# Fitting a minibinder to a bacterial carbohydrate kinase

Our target is a bacterial protein of the carbohydrate kinase family. Its site offers a strand edge to pair with, flanked by largely nonpolar patches on helices and loops.

Target sequence: MNIIVYGSMAYDRIMDYPGYFSDHILPEKIHVLNVCFTVNSMIEKFGGTAGNIAYALSLLGEKPIILATIGRDYHRYFEWLTKNKIAYEDIAIIEEELTACAYIITDRADNQITGFNPGAMKYHSYFNFDKLNPKESIAIIAPGNLGEMMKYSTICKTRSIDYIFDPGQSLPMWDSQDLIQCIEGSKIMISNDYELELIISKTGLDRKKLLQRTNTIITTLGELGSRVYTQDCEIDIPAIKPKEVVDPTGAGDAYRAGLIKGLIQSRNIEQSAQMGSVCASFAIECNGTQEYHFSQIEFEERL

Starting minibinder, 72 residues: NDDDDNARSTRMFKALAKYIVDFVKRNDDDADIRVFPFIRDDDNEFYVEIAVYIRFSNGDELLIIFSKRRRY

Folding the sequences together gives this model.
């Protein structure tokens, strides 16, 4: 079974400001704003949608093909991927750019100001799909370069490869017709509830009309679990309670990996979504998006 | 209290977003500006999240996100 993960590879560079932004950023004086925040520390974490989904899939015993771009500063990420036995042959190295990076400044009130440098994400990857058997392949098209997401959705449709369309963080940037074209012919469209509302608004298509274009809509609902919509039914999938809530960042990407694992095991959609919930519950227990771990036994016990 | 802190953060972030948008419009009236305001009072990762995406007329892009994480 070939698993194709298109999305971003990114670094998260998180800086801690030991004060309050509100002491220096005053709404009534915004016109004279001139601030410089001296931070205590910076930590760097591996991230990006494709990286996060591939990491979770590797914990599930899978070897995904990552389609993505990365910058000239790729060495630390490739060492990380090697350590986790994740293949990187199809990640394009863009020598003239740095890897996509979120520069996140956090204050004492848990406020964040993030500057995002797309870097290598502005460029295109390449993959020879002639190497794949379409009937033994599934893809996920996660947030990344919009042109790439459109390209890979078209390739999947043309070659009869099932794909999950995951517009996520990219939604603000989509034009209506391009978004509809990527939804059209997808096996699953997945989003959270806010993103589903935005999809409906941008396309002008309510959920019933969207289900004429995609086979299944999955809506993640945080601690309320998720919901599966098809033409024939709506199924509530309960959340799996984590042992501790530490950091929900990346839970959505972990959910997508668990979902894919169920699908390639030929489980029905309800069972596959349940596996998504279990995977997400482990991601929530650890700080960061690629720091959590579970064994197959631990996964099965929580399932 | 947390409700007062959340309201303060929201006011600050809305003011920052508005200032950036107004500044860009004054200096590049052909820029494509998209604002993506989320204010959630649920179990989401963030209480508030405002993203300002700008594609300038010269093709350059800027994405800035203001957010407040939920405490657990």
């Amino acid at each position: 079974m070939n698993i194709i993960v298109y999305g971003s590879m990114a670094y998260d560079r998180i800086m801690d400001y030991p004060g309050y932004f509100s002491d220096h950023i005053l709404p009534e004086k915004i016109h004279v704003l001139n601030v410089c925040f001296t931070v205590n520390s910076m930590i760097e974490k591996f991230g990006g949608t494709a990286g996060n989904i591939a990491y979770a899939l590797s914990l599930l015993g899978e070897k995904p093909i990552i389609l993505a771009t990365i910058g000239r500063d790729y060495h630390r990420y490739f060492e990380w991927l090697t350590k986790n036995k994740i293949a990187y042959e199809d990640i394009a190295i863009i020598e003239e750019e740095l890897t996509a990076c979120a520069y996140i400044i956090t204050d004492r009130a848990d406020n964040q100001i993030t500057g995002f440098n797309p870097g290598a994400m502005k460029y295109h990857s390449y993959f020879n799909f002639d190497k794949l058997n379409p009937k033994e392949s599934i893809a996920i098209i996660a947030p990344g370069n919009l042109g790439e997401m459109m390209k890979y959705s078209t390739i999947c449709k043309t070659r009869s490869i099932d794909y999950i369309f995951d517009p996520g963080q990219s939604l603000p940037m989509w034009d209506s017709q391009d978004l509809i074209q990527c939804i059209e012919g997808s096996k699953i469209m997945i989003s959270n509830d806010y993103e589903l509302e935005l999809i409906i608004s941008k396309t002008g298509l309510d959920r019933k009309k969207l289900l004429q274009r995609t086979n299944t809509i999955i809506t993640t609902l945080g601690e309320l679990g998720s919901r599966v919509y098809t033409q024939d039914c709506e199924i509530d999938i309960p959340a799996i309670k984590p042992k501790e809530v530490v950091d929900p960042t990346g839970a959505g990407d972990a959910y997508r990996a668990g979902l894919i694992k169920g699908l390639i095991q030929s489980r029905n959609i309800e069972q596959s979504a349940q596996m998504g919930s279990v995977c997400a519950s482990f991601a929530i227990e650890c700080n960061g998006t690629q720091e959590y771990h579970f064994s197959q036994i631990e996964f099965e016990e929580r399932l | 209290n947390d409700d007062d802190d959340n309201a303060r953060s929201t006011r600050m972030f809305k003011a920052l977003a508005k200032y950036i948008v107004d500044f860009v419009k004054r200096n590049d009236d052909d820029a494509d500006i998209r604002v993506f305001p989320f204010i959630r009072d649920d179990d989401n990762e963030f209480y508030v999240e405002i993203a300002v995406y700008i594609r300038f007329s010269n093709g350059d892009e800027l994405l800035i996100i203001f957010s407040k994480r939920r405490r657990y």

The binder's third strand pairs with target residues Asp110 to Phe116. Its helix lies near target Ile25, and its other strands reach target Pro172, Met173 and Tyr194. All structures and binding effects here are predictions, not measurements.

Each round makes swaps in the template, meaning the best binder so far.

## The strand pairing and a binder loop

Problem 1. Binder Leu63 pairs with target Phe116, and binder Tyr72 rests against target Val245 and Pro248. Should we worry that L63Y and Y72W might wreck binding?

Solution. No, predicted binding is about the same, so the template stays. Tyr63 keeps the backbone hydrogen bond, which needs no particular side chain. Trp72 meets target Gly222, Glu223 and Pro248, but the binder shifts and its Glu45 loses its contacts.

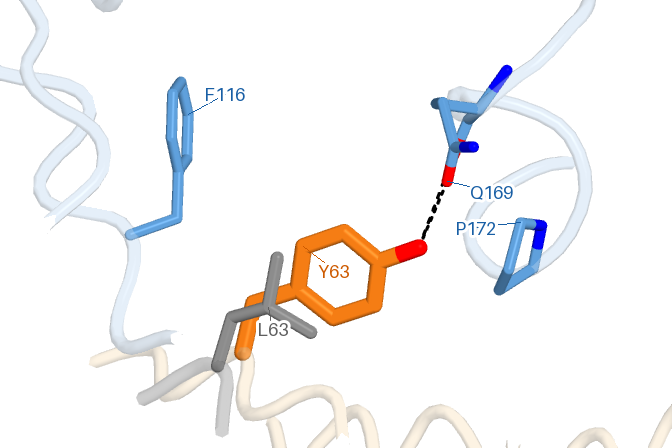
L63Y beside target Phe116, Gln169 and Pro172, with the old side chain gray, the new one orange and target residues blue. Only one of the repeated predictions is pictured each time, with dashes for its possible hydrogen bonds; a bond that most other predictions lack is treated as absent in the text.

Problem 2. Binder Thr10 has no steady partner, while binder Asp43 lies against target Glu223. Judge T10V with D43P: does binding drop?

Solution. No, it is predicted to climb, and this becomes the template. Neither new residue holds a steady contact, but the binder shifts, and its Glu45 leaves target Asp247. Separating two pairs of like charges plausibly helps, though we cannot credit either swap alone.

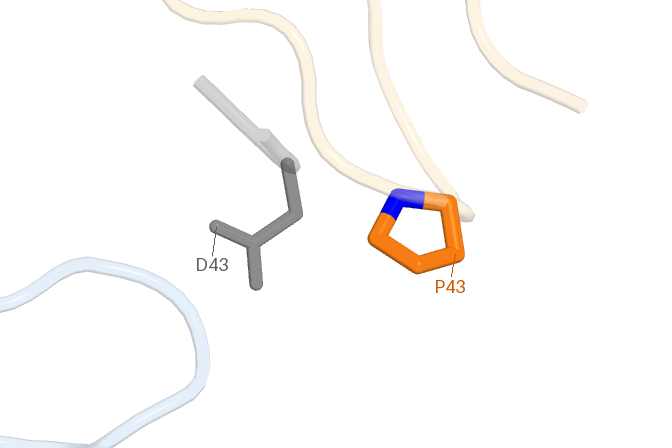
D43P, with the old binder laid onto the new pose and no target residue close enough to draw.

## The sheet against the target's helices

Problem 3. Binder Arg34 hydrogen-bonds to the backbone of target Pro172 and Trp174, near target Lys202. Binder Phe38 touches target Tyr194. Do R34Y and F38W make the association less stable?

Solution. No, modelled stability is about the same, and we keep the template. Tyr34 lies against target Pro172 and Met173, and Trp38 stays on target Tyr194. Losing hydrogen bonds may offset the relief of charge repulsion.

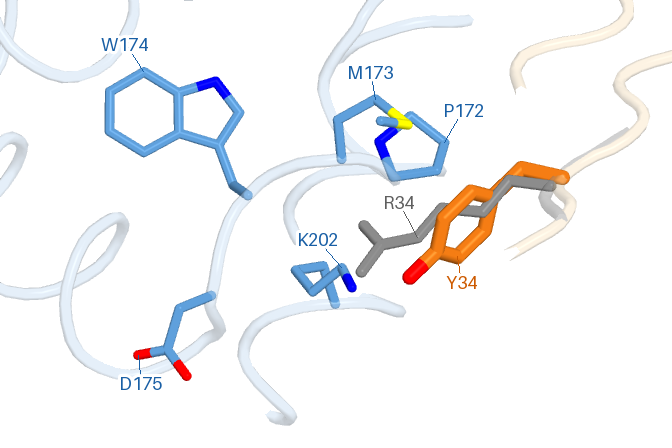
R34Y among target Pro172, Met173, Trp174, Asp175 and Lys202.

Problem 4. R34K alters that same arginine. Y53W replaces a tyrosine that bonds to the backbone of target Gln169 and touches target Pro172 and Met173. If we can afford only improvements, does this pair qualify?

Solution. It doesn't; predicted binding is flat. Lys34 only grazes target Met173, which is also Trp53's sole remaining partner. The lost hydrogen bonds appear dispensable, or are offset in ways the contacts don't show.

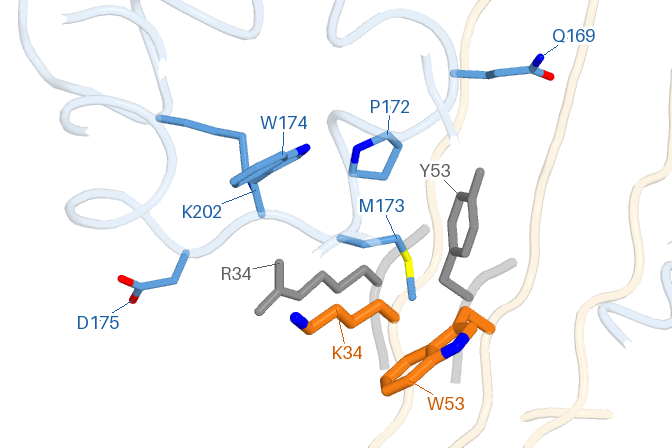
R34K and Y53W near target Gln169, Pro172, Met173 and Trp174.

Problem 5. Binder Arg40 forms a salt bridge with target Asp193, and binder Ile64 brushes target Thr114. Relative to the template, would R40L and I64L raise or lower binding?

Solution. Neither, by prediction, so both are set aside. Leu40 has no steady partner, and Leu64 only skims target Thr114 and Gly115. The bridge may be worth little, as is common where water competes for the charges.

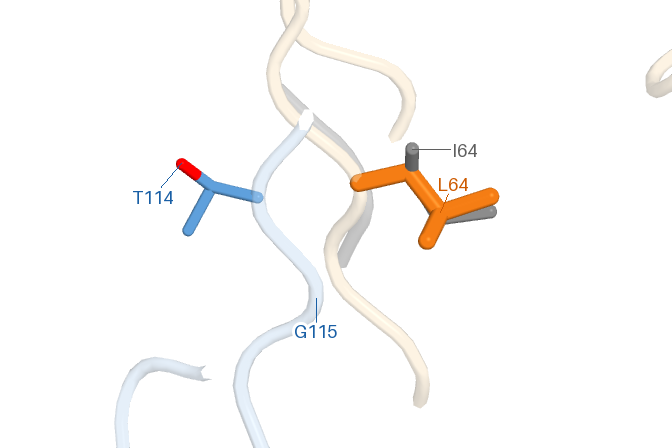
I64L beside target Thr114 and Gly115.

## The target's loops and strand edge

Problem 6. Binder Asn44 grazes target Glu223. Binder Lys68 bonds to the backbone of target Ala109 and lies along target Asp110 and Asn111. Should we fear that N44K and K68I might wreck binding?

Solution. Yes, binding is predicted to worsen, and the template stands. Ile68 still touches target Asp110 and Asn111, but its side chain cannot donate a hydrogen bond. Binder Arg70 picks up a bond to target Ala109 while losing its salt bridge to target Asp110. Lys44 stays marginal, so the likelier culprit is a nonpolar residue beside that acid.

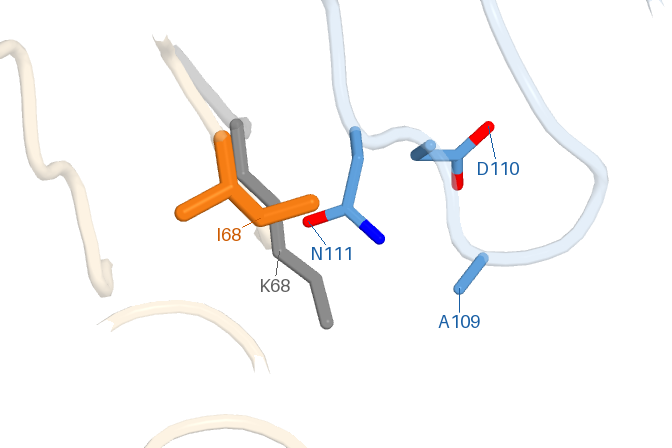
K68I beside target Ala109, Asp110 and Asn111.

Problem 7. Tyr19, on the binder's helix, touches target Ile30 and His31, while binder Pro37 hardly reaches target Tyr194. Judge Y19V with P37F: does binding drop?

Solution. No, it holds steady in the model, and the template is unchanged. Val19 meets target Ile30 and Leu33, suggesting that a smaller nonpolar group can serve here. Phe37, despite its size, makes only glancing contact.

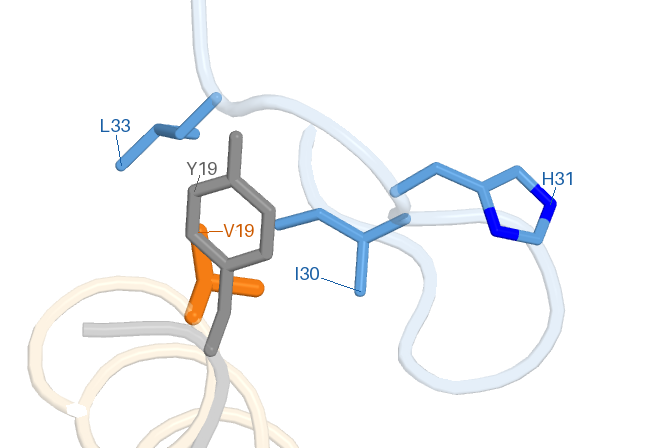
Y19V near target Ile30, His31 and Leu33.

Problem 8. Binder Ile65 pairs backbones with target Thr114, and binder Arg70 forms a salt bridge with target Asp110. Do I65L and R70N destabilize the association?

Solution. No, computed stability is about the same, and neither is kept. Leu65 preserves the pairing and adds packing against target Thr114, while Asn70 loses touch with the target. The changes may cancel, or both may be minor.

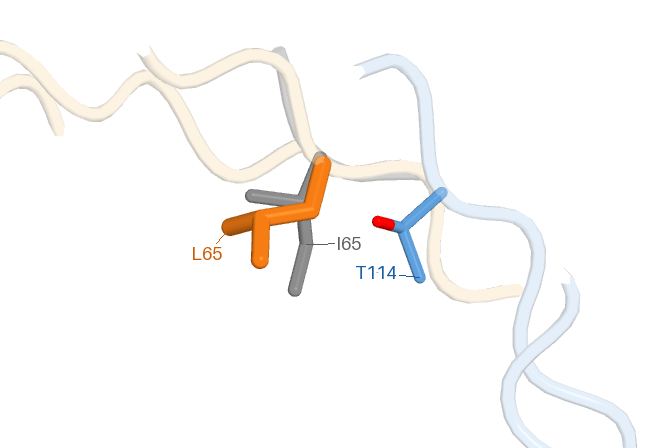
I65L beside target Thr114.

## Around the target's Met173

Problem 9. Binder Arg55 and Glu61, on neighboring strands, each just brush target Met173. On a budget reserved for better binders, does R55F with E61M qualify?

Solution. It qualifies; predicted binding goes up, and both swaps enter the template. Phe55 settles against target Met173, and Met61 against target Pro118. Nonpolar side chains probably cover this greasy surface better than charged ones, which are costly to strip of water. Their separate shares are unknown.

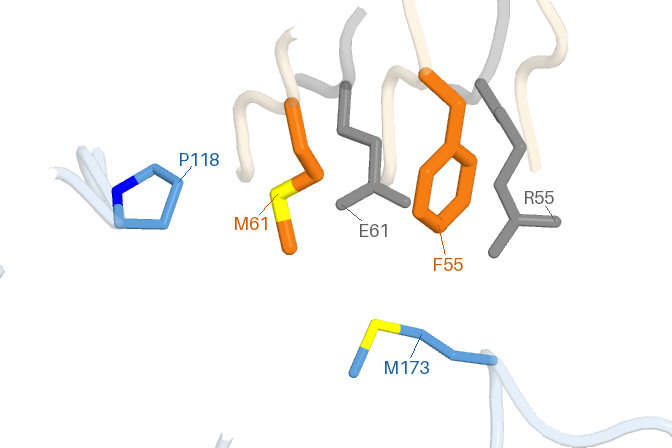
E61M and R55F with target Pro118 and Met173.

Problem 10. Binder Phe36 rests on target Pro172, and binder Ser67 pairs backbones with target Gln112. Would F36L and S67K raise or lower binding relative to the new template?

Solution. Neither is expected, so we keep the template. Leu36 touches target Pro172 and Leu198, apparently doing the ring's job. Lys67 keeps the pairing and lies along target Gln112 without evident benefit.

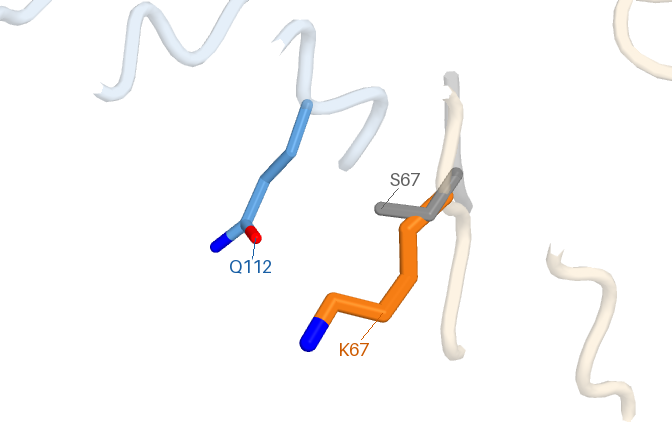
S67K beside target Gln112.

## The binder's helix

Problem 11. Binder Met12 nestles among target Phe21, Ser22 and Ile25, and binder Ala15 meets target Pro27 and Ile30. Should we worry that M12Y and A15Y might wreck binding?

Solution. Yes, predicted binding is far worse, and the pair is dropped. Tyr12 keeps only target Ser22, losing both hydrophobic partners. Tyr15 retains alanine's partners and adds a hydrogen bond to the backbone of target Leu26, while binder Arg8 loses target Ser22. Two bulky rings probably fit poorly where flexible methionine and tiny alanine sit, though either could be mainly responsible.

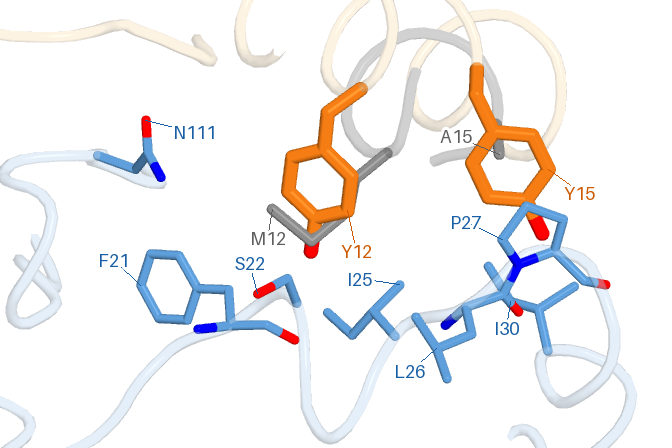
M12Y and A15Y among target Phe21, Ser22, Ile25, Leu26, Pro27 and Ile30.

## The sheet and its surroundings

Problem 12. Binder Asp3 has no steady contact, and binder Ser67 pairs with target Gln112. Judge D3E with S67K: does binding fall?

Solution. No, it is predicted to hold, leaving the template as it is. Glu3 finds no partner either, and Lys67 again adds contact with target Gln112 to no apparent effect.

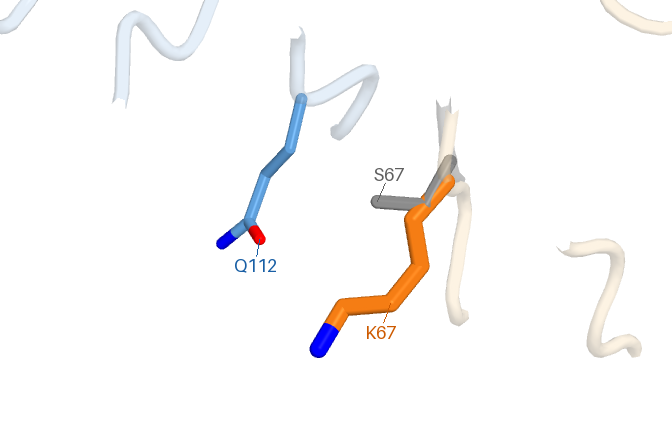
S67K next to target Gln112.

Problem 13. Binder Asn44 now lacks a steady contact, while Ser67 has its usual backbone bond. Do N44K and S67K make the complex less stable?

Solution. No, modelled stability is much the same, and the template stays. Lys44 finds no lasting partner, and Lys67 behaves as before. This points further toward K68I as the trouble in round 6, although the template has since changed.

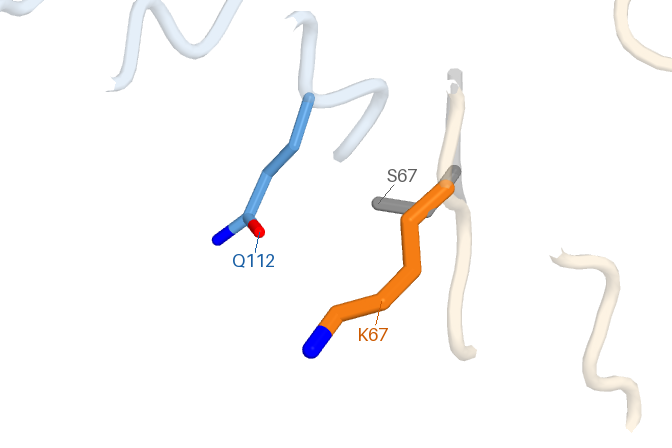
The S67K swap with target Gln112.

Problem 14. Binder Phe36 and Phe38 touch target Pro172 and Tyr194, respectively. If we pay only for gains, do F36L and F38Y qualify?

Solution. They don't; computed binding is flat. Leu36 and Tyr38 keep the same partners, suggesting that these contacts are not fussy about exact shape.

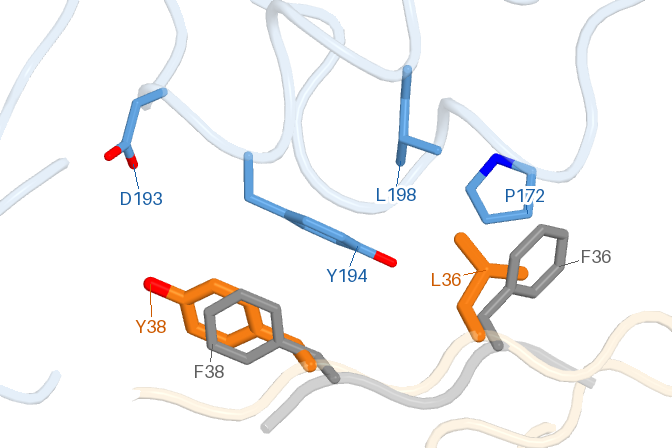
F36L and F38Y near target Pro172, Asp193, Tyr194 and Leu198.

Problem 15. Binder Pro37 skims target Tyr194, and binder Arg40 bridges to target Asp193. Would P37T and R40K raise or lower binding?

Solution. Most likely neither, the prediction says, and the template stands. Thr37 remains marginal, and Lys40 loses the salt bridge despite keeping the charge. As in round 5, that bridge seems to matter little.

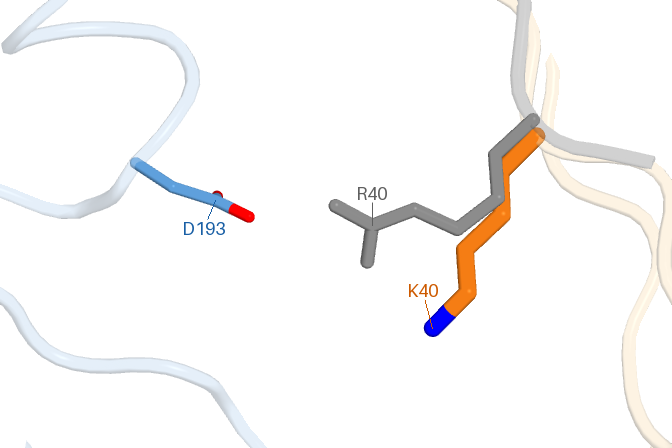
R40K near target Asp193.

Problem 16. Ala51, on the binder's second strand, has no steady contact, and binder Ser67 pairs with target Gln112. Should we fear that A51S and S67K might wreck binding?

Solution. No, they seem to leave predicted binding alone, and neither is adopted. Ser51 gains no partner. Lys67 again keeps the backbone bond and leans on target Gln112, an addition that appears to count for little.

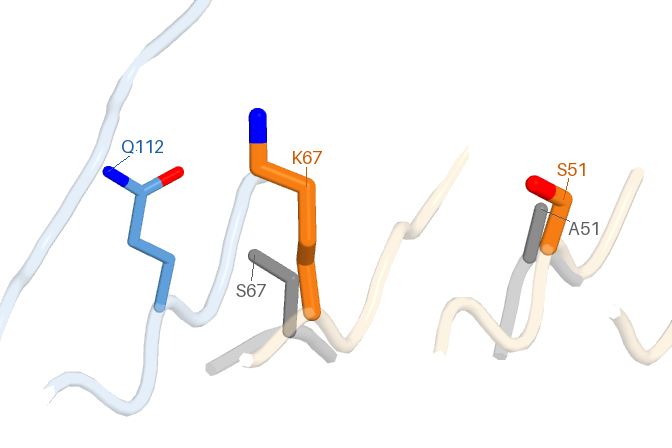
S67K and A51S, with target Gln112.

## What this target wants

The best design carries T10V, D43P, R55F and E61M. It is predicted to bind far better than the start, with a confidently modelled interface.

Final sequence: NDDDDNARSVRMFKALAKYIVDFVKRNDDDADIRVFPFIRDDPNEFYVEIAVYIFFSNGDMLLIIFSKRRRY

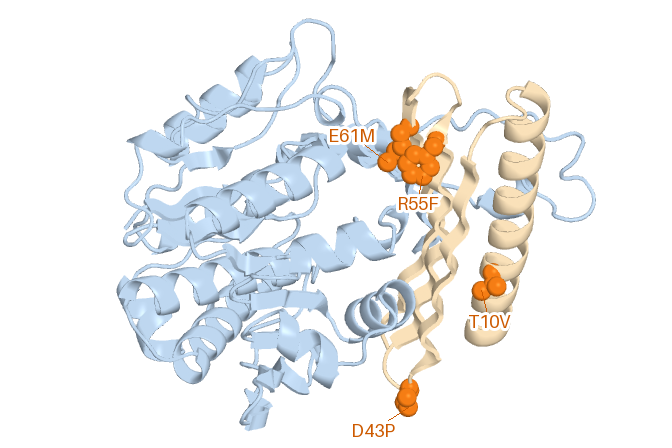
The final complex, with the target pale blue, the binder pale orange and side chains that differ from the start as orange spheres.

The predictions favor a binder strand whose positions 63, 65 and 67 pair with target Phe116, Thr114 and Gln112. These backbone bonds survive every swap tried there. Beside them, the models prefer nonpolar cover, with binder Phe55 on target Met173 together with binder Met61 on target Pro118. Binder position 36 accepts phenylalanine or leucine, and positions 38 and 53 accept each aromatic tried.

On the binder's helix, the predictions favor flexible, nonpolar Met12 with small Ala15. Near target Asp110, they appear to favor a positive hydrogen-bond donor such as binder Lys68. They also prefer binder Val10 with Pro43, a pair that removes an acid from beside target Glu223.

The things to avoid, by these predictions, are tyrosines at both binder positions 12 and 15, and probably a nonpolar residue at 68 or acids facing the target's acids. The salt bridges from binder Arg40 and Arg70 look negotiable, and an extra contact alone is no promise of a predicted gain.